# Mutating a minibinder against a Lachnospiraceae cytoskeletal protein

The target was a polymer-forming cytoskeletal protein from Lachnospiraceae.

Target sequence: MTSIAHPQFPWLHRIRALVDVNEAVPKGTLGGFVEYEQNLSQEGSCWIYDQAICCERAVVERSAGLFQEAIAKGDALLTGTAVMYQTSIAEESCRILAGEVWNMAHIRGFAKITAAKETGDAPLILGNSLVFGNVCGKVLVRGNVLPSRNVENQTQELLVFRGGDSIHKVNESKKKTKSKKQPER

Starting binder sequence: MDEQERELERLADEFLSLAREILRMQQAGQPVPEAKQARLTDLRVQVQDLYTKMEGVPEELRRKQRKVMYVRTQADHPPNPEEFARVYRDFFGD

The two are predicted to dock like this:
């Protein structure tokens, strides 16, 4: 942390790289804001950019990043390769291990955002999506993911989830069911 | 092929070309016109807007879009010529 306080939240302080962190963040680079040193891992290539904020008990680690005006707060964890942009927010007890969160999307509750096991494809969460449930794999989310919902796509074909039941009707289906191959149908 | 994909690539390439120019100016101690910095920011926004409207992007184009988000100039870093030369080298491969 530096002595440079956030203009609106004086308990938040701008960070400065003490070593080369990654190809975009050489030693001496100023970053976004943290409340405590523990909000940003001192290992790995993770960083908080621009005017982005990581505060309270939230943690950014490994190769994760916050950009622009993105906020991580509460008990949120961003790890792996997870990135957040624009005015997106992560809070409460969410865990974002991979994927991209854009626009004004809001990840909350106990949401767990993960990559597909075999392909490494990860979710793209857009718009004003409010995500409480889990999202895994190559899923484009443009809608709300209710608590306890699990939207999973382990295939290389893009699954578009628009909330509720709308995207489960994709021909990933038909057939029913839910459960197996065409789970996100 | 896809018109959106071609447009995203054009915007990203224009951003990266301008970023390269700005980084070279900064490394040489030259003042960077405010208009160039504003254009760079505008291009980044255009890349973001288009990317978030698309439903699928080839991996090579996705990597280029990521570079657009990660590239930083003096406005994002404290003045340090050696560090800017390194950023230039890391992103543009000289």
């Amino acid at each position: 942390m530096t002595s440079i306080a956030h203009p609106q939240f004086p308990w938040l302080h701008r960070i400065r790289a003490l070593v080369d962190v990654n190809e975009a963040v050489p030693k001496g680079t100023l970053g976004g804001f943290v409340e405590y040193e523990q909000n940003l891992s001192q290992e790995g290539s993770c960083w908080i950019y621009d005017q982005a904020i990581c505060c309270e008990r939230a943690v950014v680690e490994r190769s994760a990043g916050l950009f622009q005006e993105a906020i991580a707060k509460g008990d949120a964890l961003l790890t792996g390769t997870a990135v957040m942009y624009q005015t997106s927010i992560a809070e409460e007890s969410c865990r974002i291990l991979a994927g991209e969160v854009w626009n004004m999307a809001h990840i909350r509750g106990f949401a767990k955002i993960t990559a597909a096991k075999e392909t490494g494809d990860a979710p793209l969460i857009l718009g004003n999506s409010l995500v409480f449930g889990n999202v895994c794999g190559k899923v484009l989310v443009r809608g709300n993911v209710l608590p306890s919902r699990n939207v999973e796509n382990q295939t290389q074909e893009l699954l578009v989830f628009r909330g509720g039941d709308s995207i489960h009707k994709v021909n990933e289906s038909k057939k029913k069911t839910k459960s197996k191959k065409q789970p996100e149908r | 092929m896809d018109e959106q994909e071609r447009e995203l690539e054009r915007l990203a390439d224009e951003f990266l070309s301008l970023a390269r120019e700005i980084l070279r100016m900064q490394q040489a101690g030259q003042p960077v016109p405010e208009a160039k910095q504003a254009r760079l920011t505008d291009l980044r926004v255009q890349v973001q807007d288009l990317y978030t409207k698309m439903e699928g992007v080839p991996e090579e184009l996705r990597r280029k879009q990521r570079k657009v988000m990660y590239v930083r100039t003096q406005a994002d870093h404290p003045p340090n010529p050696e560090e800017f030369a390194r950023v230039y080298r890391d992103f543009f491969g000289d």

All structures and binding outcomes described here were predicted by computation, and none was measured in an experiment.

## 1. R72F/D90S

The main point about R72F/D90S was that it weakened the predicted interaction with the target. In the starting design, binder loop residue R72 lay against target Y49 and F67 and formed a salt bridge with target D50, while binder D90 in helix 4 touched target E23. Phenylalanine can suit aromatic neighbours but cannot pair with an acid, which may have mattered. The variant could not be placed reliably on the target, and the starting design remained the parent, the best design so far and the base for further mutations.

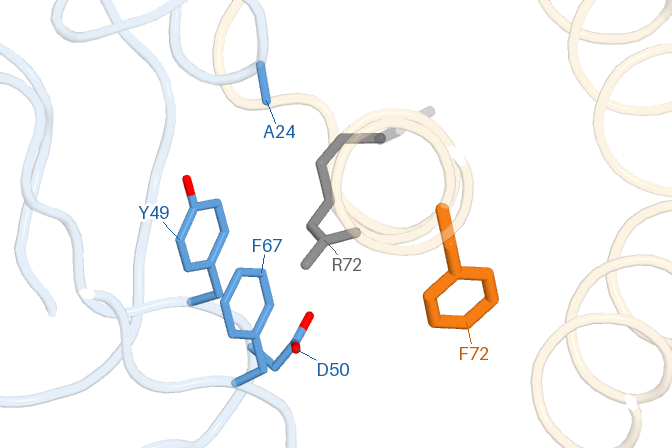
R72F overlaid on the parent's pose, with the old side chain in gray, the new one in orange and target A24, Y49, D50 and F67 in blue. Only one of the repeated predictions is pictured each time, with dashes for its possible hydrogen bonds; the description keeps to bonds found in a majority of the models.

## 2. Y51K/Q65V

The binder was changed by Y51K/Q65V, and what followed was impaired binding in the prediction. Binder Y51 in helix 2 had hydrogen-bonded to target E100 and rested against target W102, which binder Q65 in helix 3 also touched. Lysine could in principle pair with the glutamate, but it offers the tryptophan no ring. The new contacts were uncertain, and neither mutation could be blamed alone.

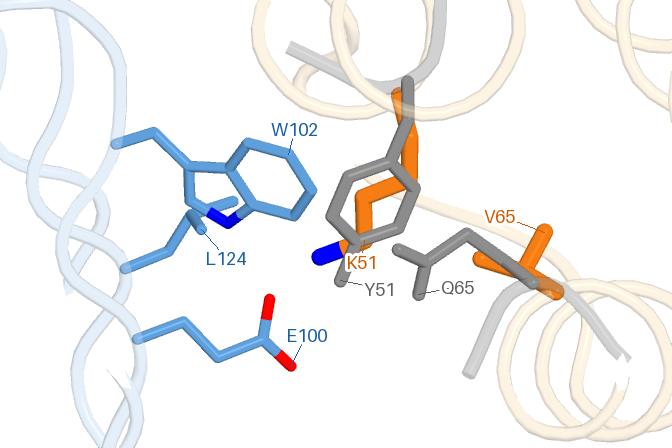
Y51K/Q65V overlaid on the parent's pose, with target E100, W102 and L124.

## 3. Y70F/R72S

In models of the complex, the Y70F/R72S design bound less favorably than the parent. Binder Y70 in helix 3 had sat against target A24, Y49 and F67. Phenylalanine removed only its hydroxyl, whereas serine at binder position 72 gave up both reach and charge. Losing the salt bridge to target D50 was a plausible cause, though no dependable pose confirmed it.

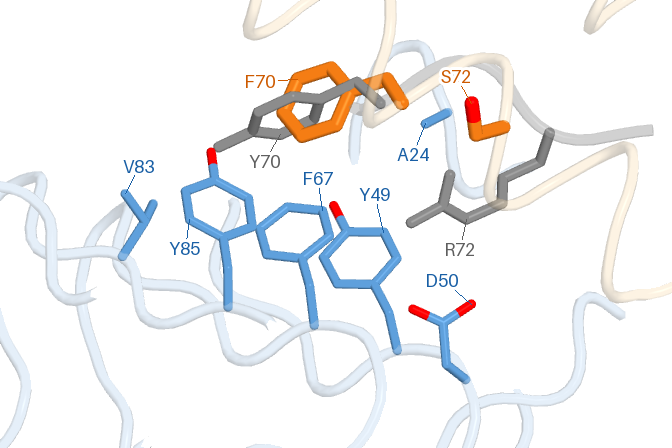
Y70F/R72S among target A24, Y49, D50, F67, V83 and Y85.

## 4. R62H/R86I

When R62H/R86I was introduced into the parent, predicted binding was weakened. Binder R62 in helix 3 had grazed target E100, and binder R86 in helix 4 had formed a salt bridge with target D20. The variant's placement was unclear, but both mutations removed positive charge near target acids and may have reduced the attraction.

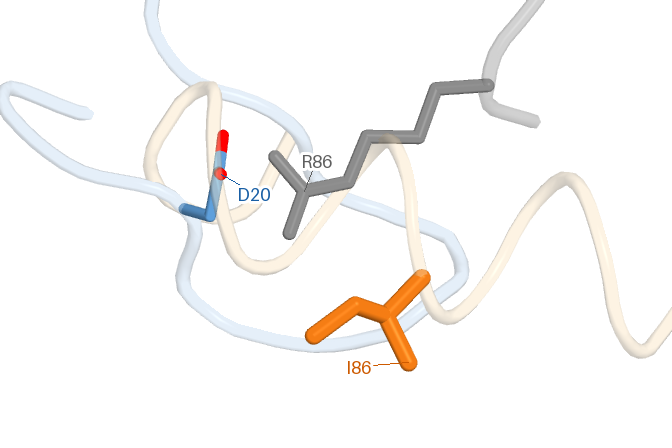
R86I overlaid on the parent's pose, beside target D20.

## 5. Q48W/R72V

Under Q48W/R72V, computed binding was worse. Binder Q48 in helix 2 had hydrogen-bonded to target Q68 and leaned on target W102. Tryptophan may have been too bulky there, and valine at binder position 72 could not bridge to target D50. The model gave no trustworthy arrangement in which to examine either idea.

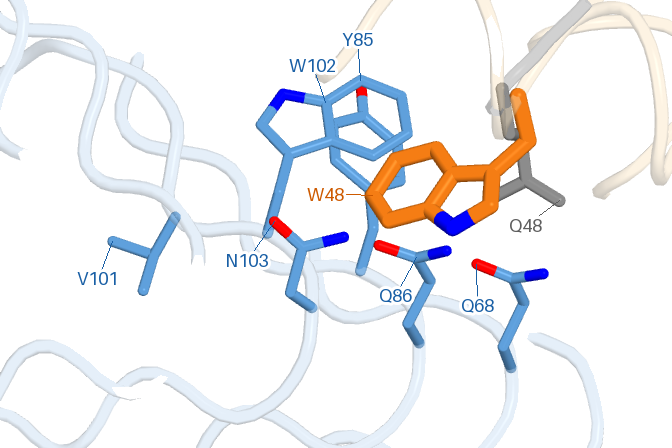
Q48W overlaid on the parent's pose, with target residues including Q68, Q86 and W102.

## 6. R86M/F91L

The thing to know about R86M/F91L was that it weakened the modelled interaction. Methionine removed the charge that binder R86 had offered target D20. Leucine replaced binder F91, a helix 4 ring that had covered target E23 and A24. Either loss could have loosened this helix, although the new contacts were unresolved.

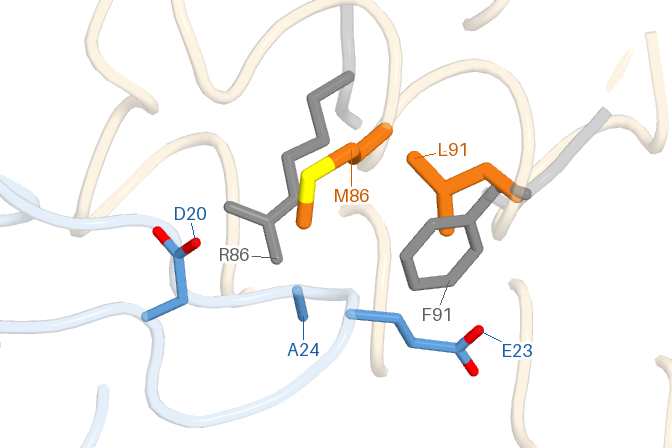
R86M/F91L overlaid on the parent's pose, with target D20, E23 and A24.

## 7. R72A/D90E

The binder received R72A/D90E, and the predicted result was poorer binding, with no settled pose. Alanine removed most of the side chain that had reached target Y49, D50 and F67. Glutamate only lengthened the binder's acid beside target E23. R72A was chemically the more drastic mutation, but its effect was not isolated.

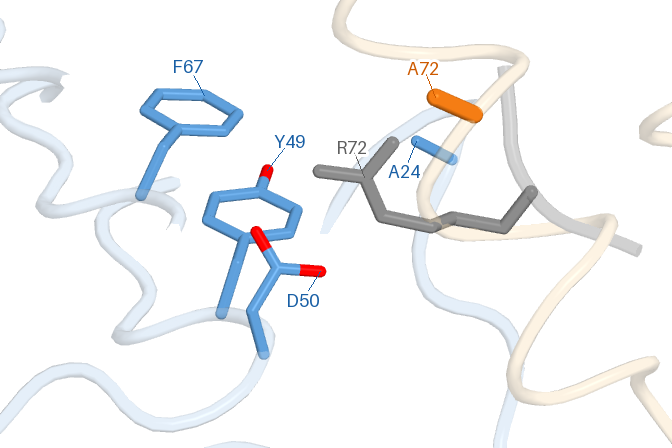
R72A overlaid on the parent's pose, with target A24, Y49, D50 and F67.

## 8. V87A/D90E

In the computed complex, the V87A/D90E design bound less favorably than the parent. Binder V87 in helix 4 had made a nonpolar contact with target P26, which the shorter alanine may have failed to reach. With the pose in doubt, the part played by binder E90 remained open.

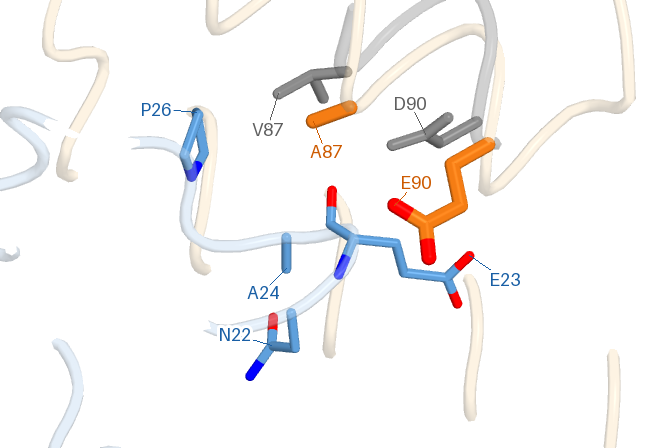
V87A/D90E overlaid on the parent's pose, with target N22, E23, A24 and P26.

## 9. E83W/D90E

When E83W/D90E was placed in the parent, expected binding declined. Binder E83 in helix 4 had only brushed target P26, K27 and G28. Tryptophan offered that stretch a much larger surface, yet no reliable complex emerged. The contacts did not explain the decline.

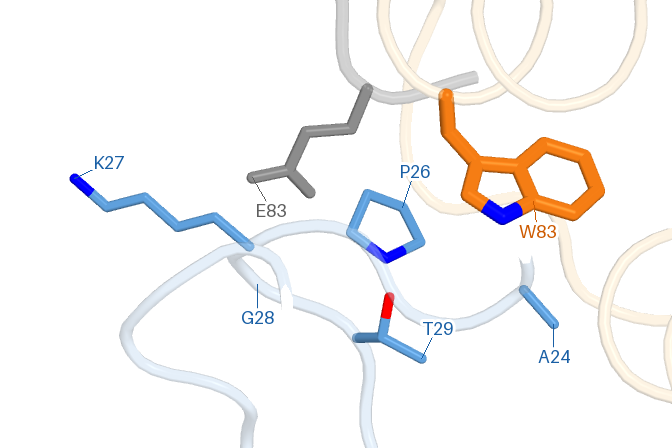
E83W near target A24, P26, K27, G28 and T29.

## 10. R62I/R72K

With R62I/R72K, predicted binding was worse and the pose was uncertain. Lysine kept the positive charge at binder position 72, but lacks arginine's flat guanidinium group, which suits rings such as target Y49 and F67. Isoleucine meanwhile removed a charge near target E100, so the design could not show whether lysine alone would be tolerated.

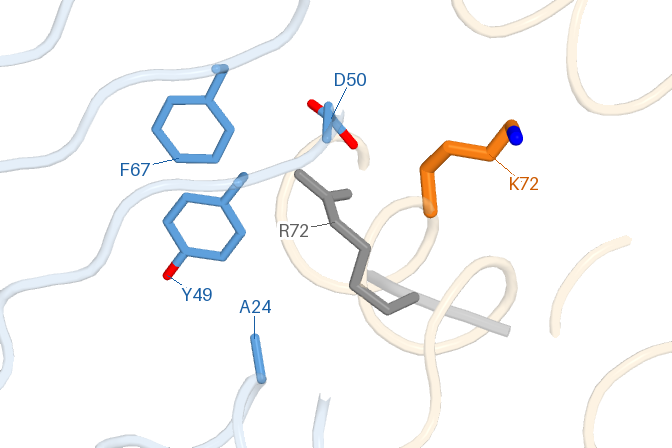
R72K overlaid on the parent's pose, with target A24, Y49, D50 and F67.

## 11. Q65Y/H77Q

What mattered about Q65Y/H77Q was that it weakened the computed interaction. Binder Q65 had adjoined target W102, and binder loop residue H77 had touched target T29. Tyrosine may have crowded the tryptophan, or glutamine may have served the loop less well. The variant's position was too uncertain to tell.

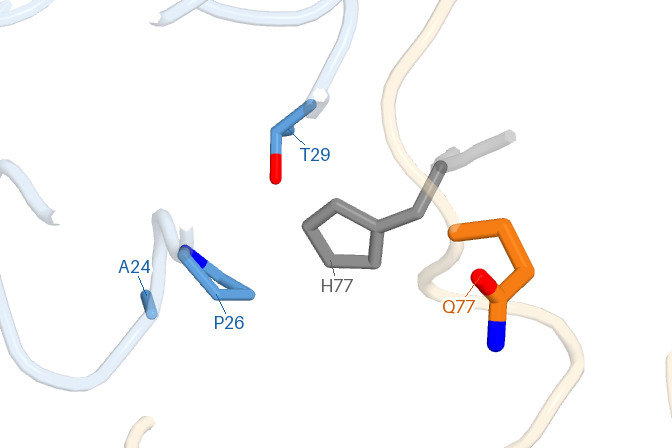
H77Q overlaid on the parent's pose, with target A24, P26 and T29.

## 12. Y70L/D90E

The binder was changed by Y70L/D90E, and what followed was enhanced binding in the prediction. Where binder Y70 had touched target A24, Y49 and F67, leucine kept only the contact with F67. Binder E90 still met target E23. Elsewhere, binder D76 no longer sat close to the similarly charged target D50.

A smaller hydrophobic side chain may have let the surfaces settle with less repulsion. D90E had also appeared in three designs with weaker predicted binding, but always with another mutation, so the credit belonged to the pair. This design became the parent.

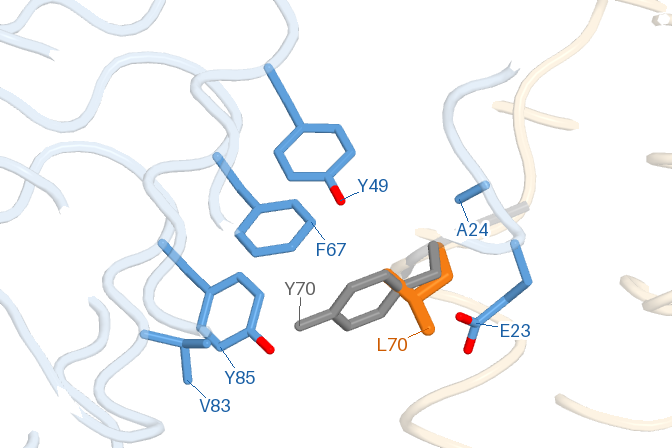
Y70L among target E23, A24, Y49, F67, V83 and Y85.

## 13. D2N/Q48V

In models of the complex, the D2N/Q48V design bound far less favorably than its new parent and had no well-defined pose. Binder loop residue D2 had made no lasting contact with the target. Binder Q48 had engaged target Q68 and W102, and a short, branched valine could match neither its hydrogen bond nor its reach. That made Q48V the likelier cause, though it was not tested alone.

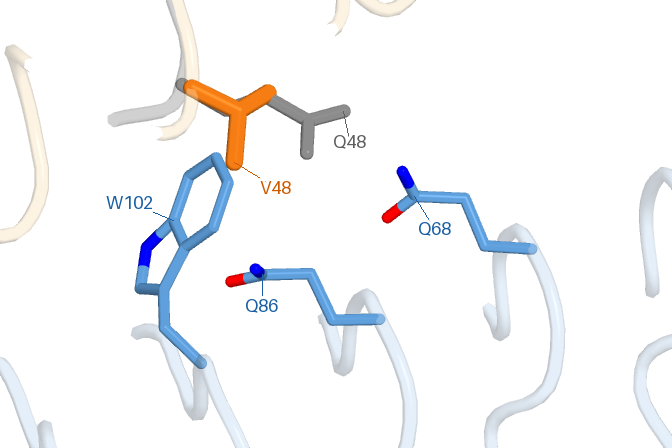
Q48V beside target Q68, Q86 and W102.

## 14. Q48M/H77F

Under Q48M/H77F, predicted binding was essentially unaffected. Binder M48 gave up the hydrogen bond but lay along target Q68, Q86 and W102. Binder F77 touched target L30 and G31 instead of T29, and the pose shifted. A long, flexible side chain at binder position 48 may have replaced the polar contact with packing, although H77F could also have offset a loss. Neither mutation was carried forward.

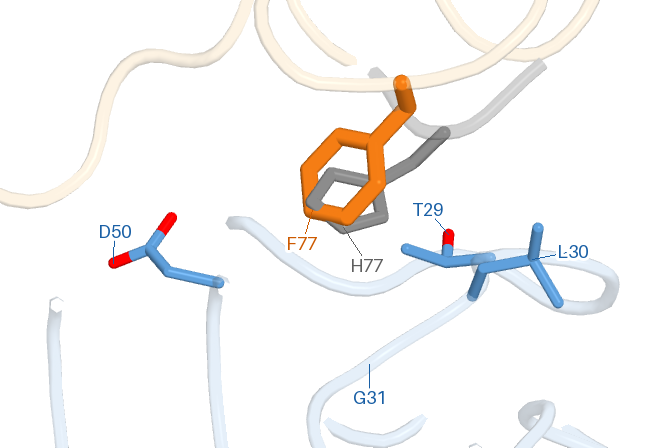
H77F with target T29, L30, G31 and D50.

## 15. A38E/Q65V

When A38E/Q65V was introduced into the parent, modelled binding improved greatly. Binder position 38 in helix 2 had no persistent target contact before or after, and position 65 only skimmed target W102 as either glutamine or valine. These contacts did not explain the gain.

The pose did shift, however, and binder Q48 gained a contact with target Q86, suggesting an indirect effect on how the helices sat. Q65V had fared differently alongside Y51K on the earlier parent, a reminder that one pairing cannot settle a mutation's value. Both A38E and Q65V were kept in the new parent.

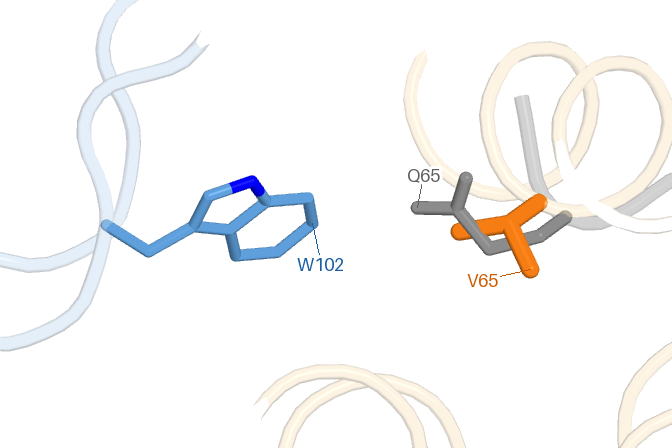
Q65V beside target W102.

## 16. E55F/P79S

The thing to know about E55F/P79S was that it greatly weakened the predicted interaction. Binder loop residue E55 had rested on target L140 and formed a salt bridge with target R162. Phenylalanine instead met target R142, with the binder in a different pose. Binder loop position 79 made no steady contact as either proline or serine, so the lost charge pair was the more direct explanation, though a change in loop flexibility was also possible.

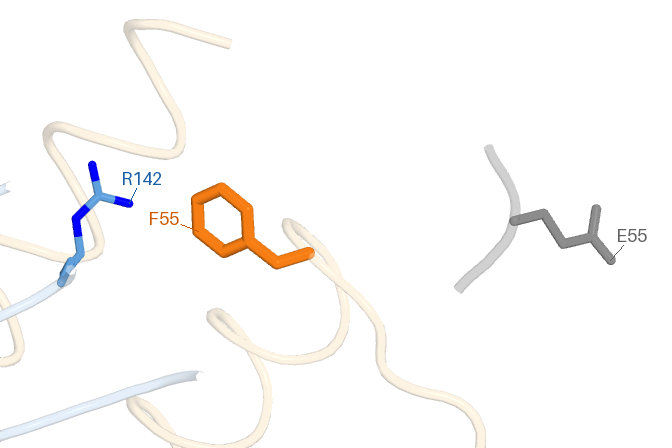
E55F beside target R142, with the old binder overlaid on the new pose.

## 17. T52Q/K53Y

The binder received T52Q/K53Y, and the computed result was severely impaired binding, with no dependable pose. Binder T52 in helix 2 had nestled against target W102, N103 and L126, and both it and binder K53 had made backbone hydrogen bonds to target R142. Such bonds depend on close positioning, which the bulkier side chains may have disturbed. The parent was retained.

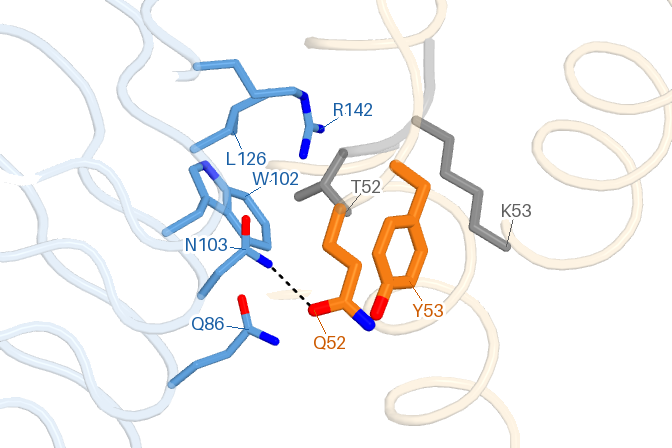
T52Q/K53Y with target Q86, W102, N103, L126 and R142.

## The best design

Design 15 ranked highest. It carried A38E/Q65V/Y70L/D90E, had a confidently modelled interface and was predicted to bind far better than the starting design.

Final binder sequence: MDEQERELERLADEFLSLAREILRMQQAGQPVPEAKQERLTDLRVQVQDLYTKMEGVPEELRRKVRKVMLVRTQADHPPNPEEFARVYREFFGD

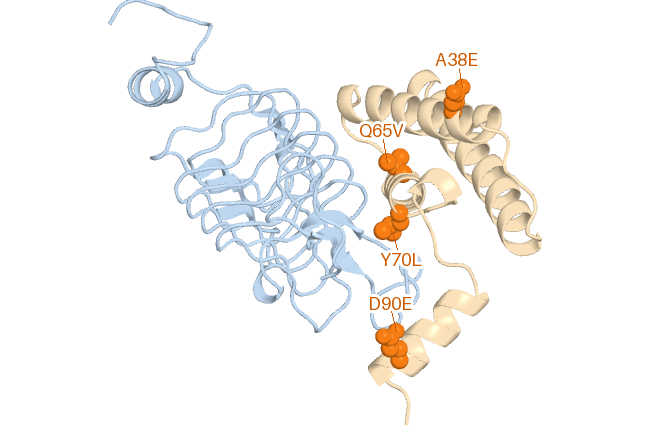
The whole final complex, with the target in pale blue, the binder in pale orange and side chains that differ from the start as orange spheres.

## What the predictions favored against this target

The predictions favored a binder gathered around target W102, which binder Q48, Y51, T52 and M69 all touched. Binder position 48 appeared to suit a long, flexible side chain, either glutamine or possibly methionine. Binder Y51 supplied a ring and a hydrogen bond to target E100, and binder M69 added nonpolar contact with target Y85. A compact threonine at binder position 52 fitted beside the backbone hydrogen bonds from positions 52 and 53 to target R142. Binder position 70 held a medium-sized hydrophobic leucine, which met target A24 and F67 in the final model.

Around this patch, the favored charges were complementary: binder E55 paired with target R162, binder R62 with target E100, and binder R72 with target D50. Every design that replaced one of these binder residues ranked lower. Helix 4 was not among the main contacts of the final interface, while binder E38 and V65 seemed to help indirectly as a pair.

The predictions argued against removing those salt bridges, placing a binder acid close to target D50, using a short or very bulky residue at binder position 48, losing the ring at 51, or enlarging 52 and 53. Because every design changed two residues together, each preference for a single position remained an inference.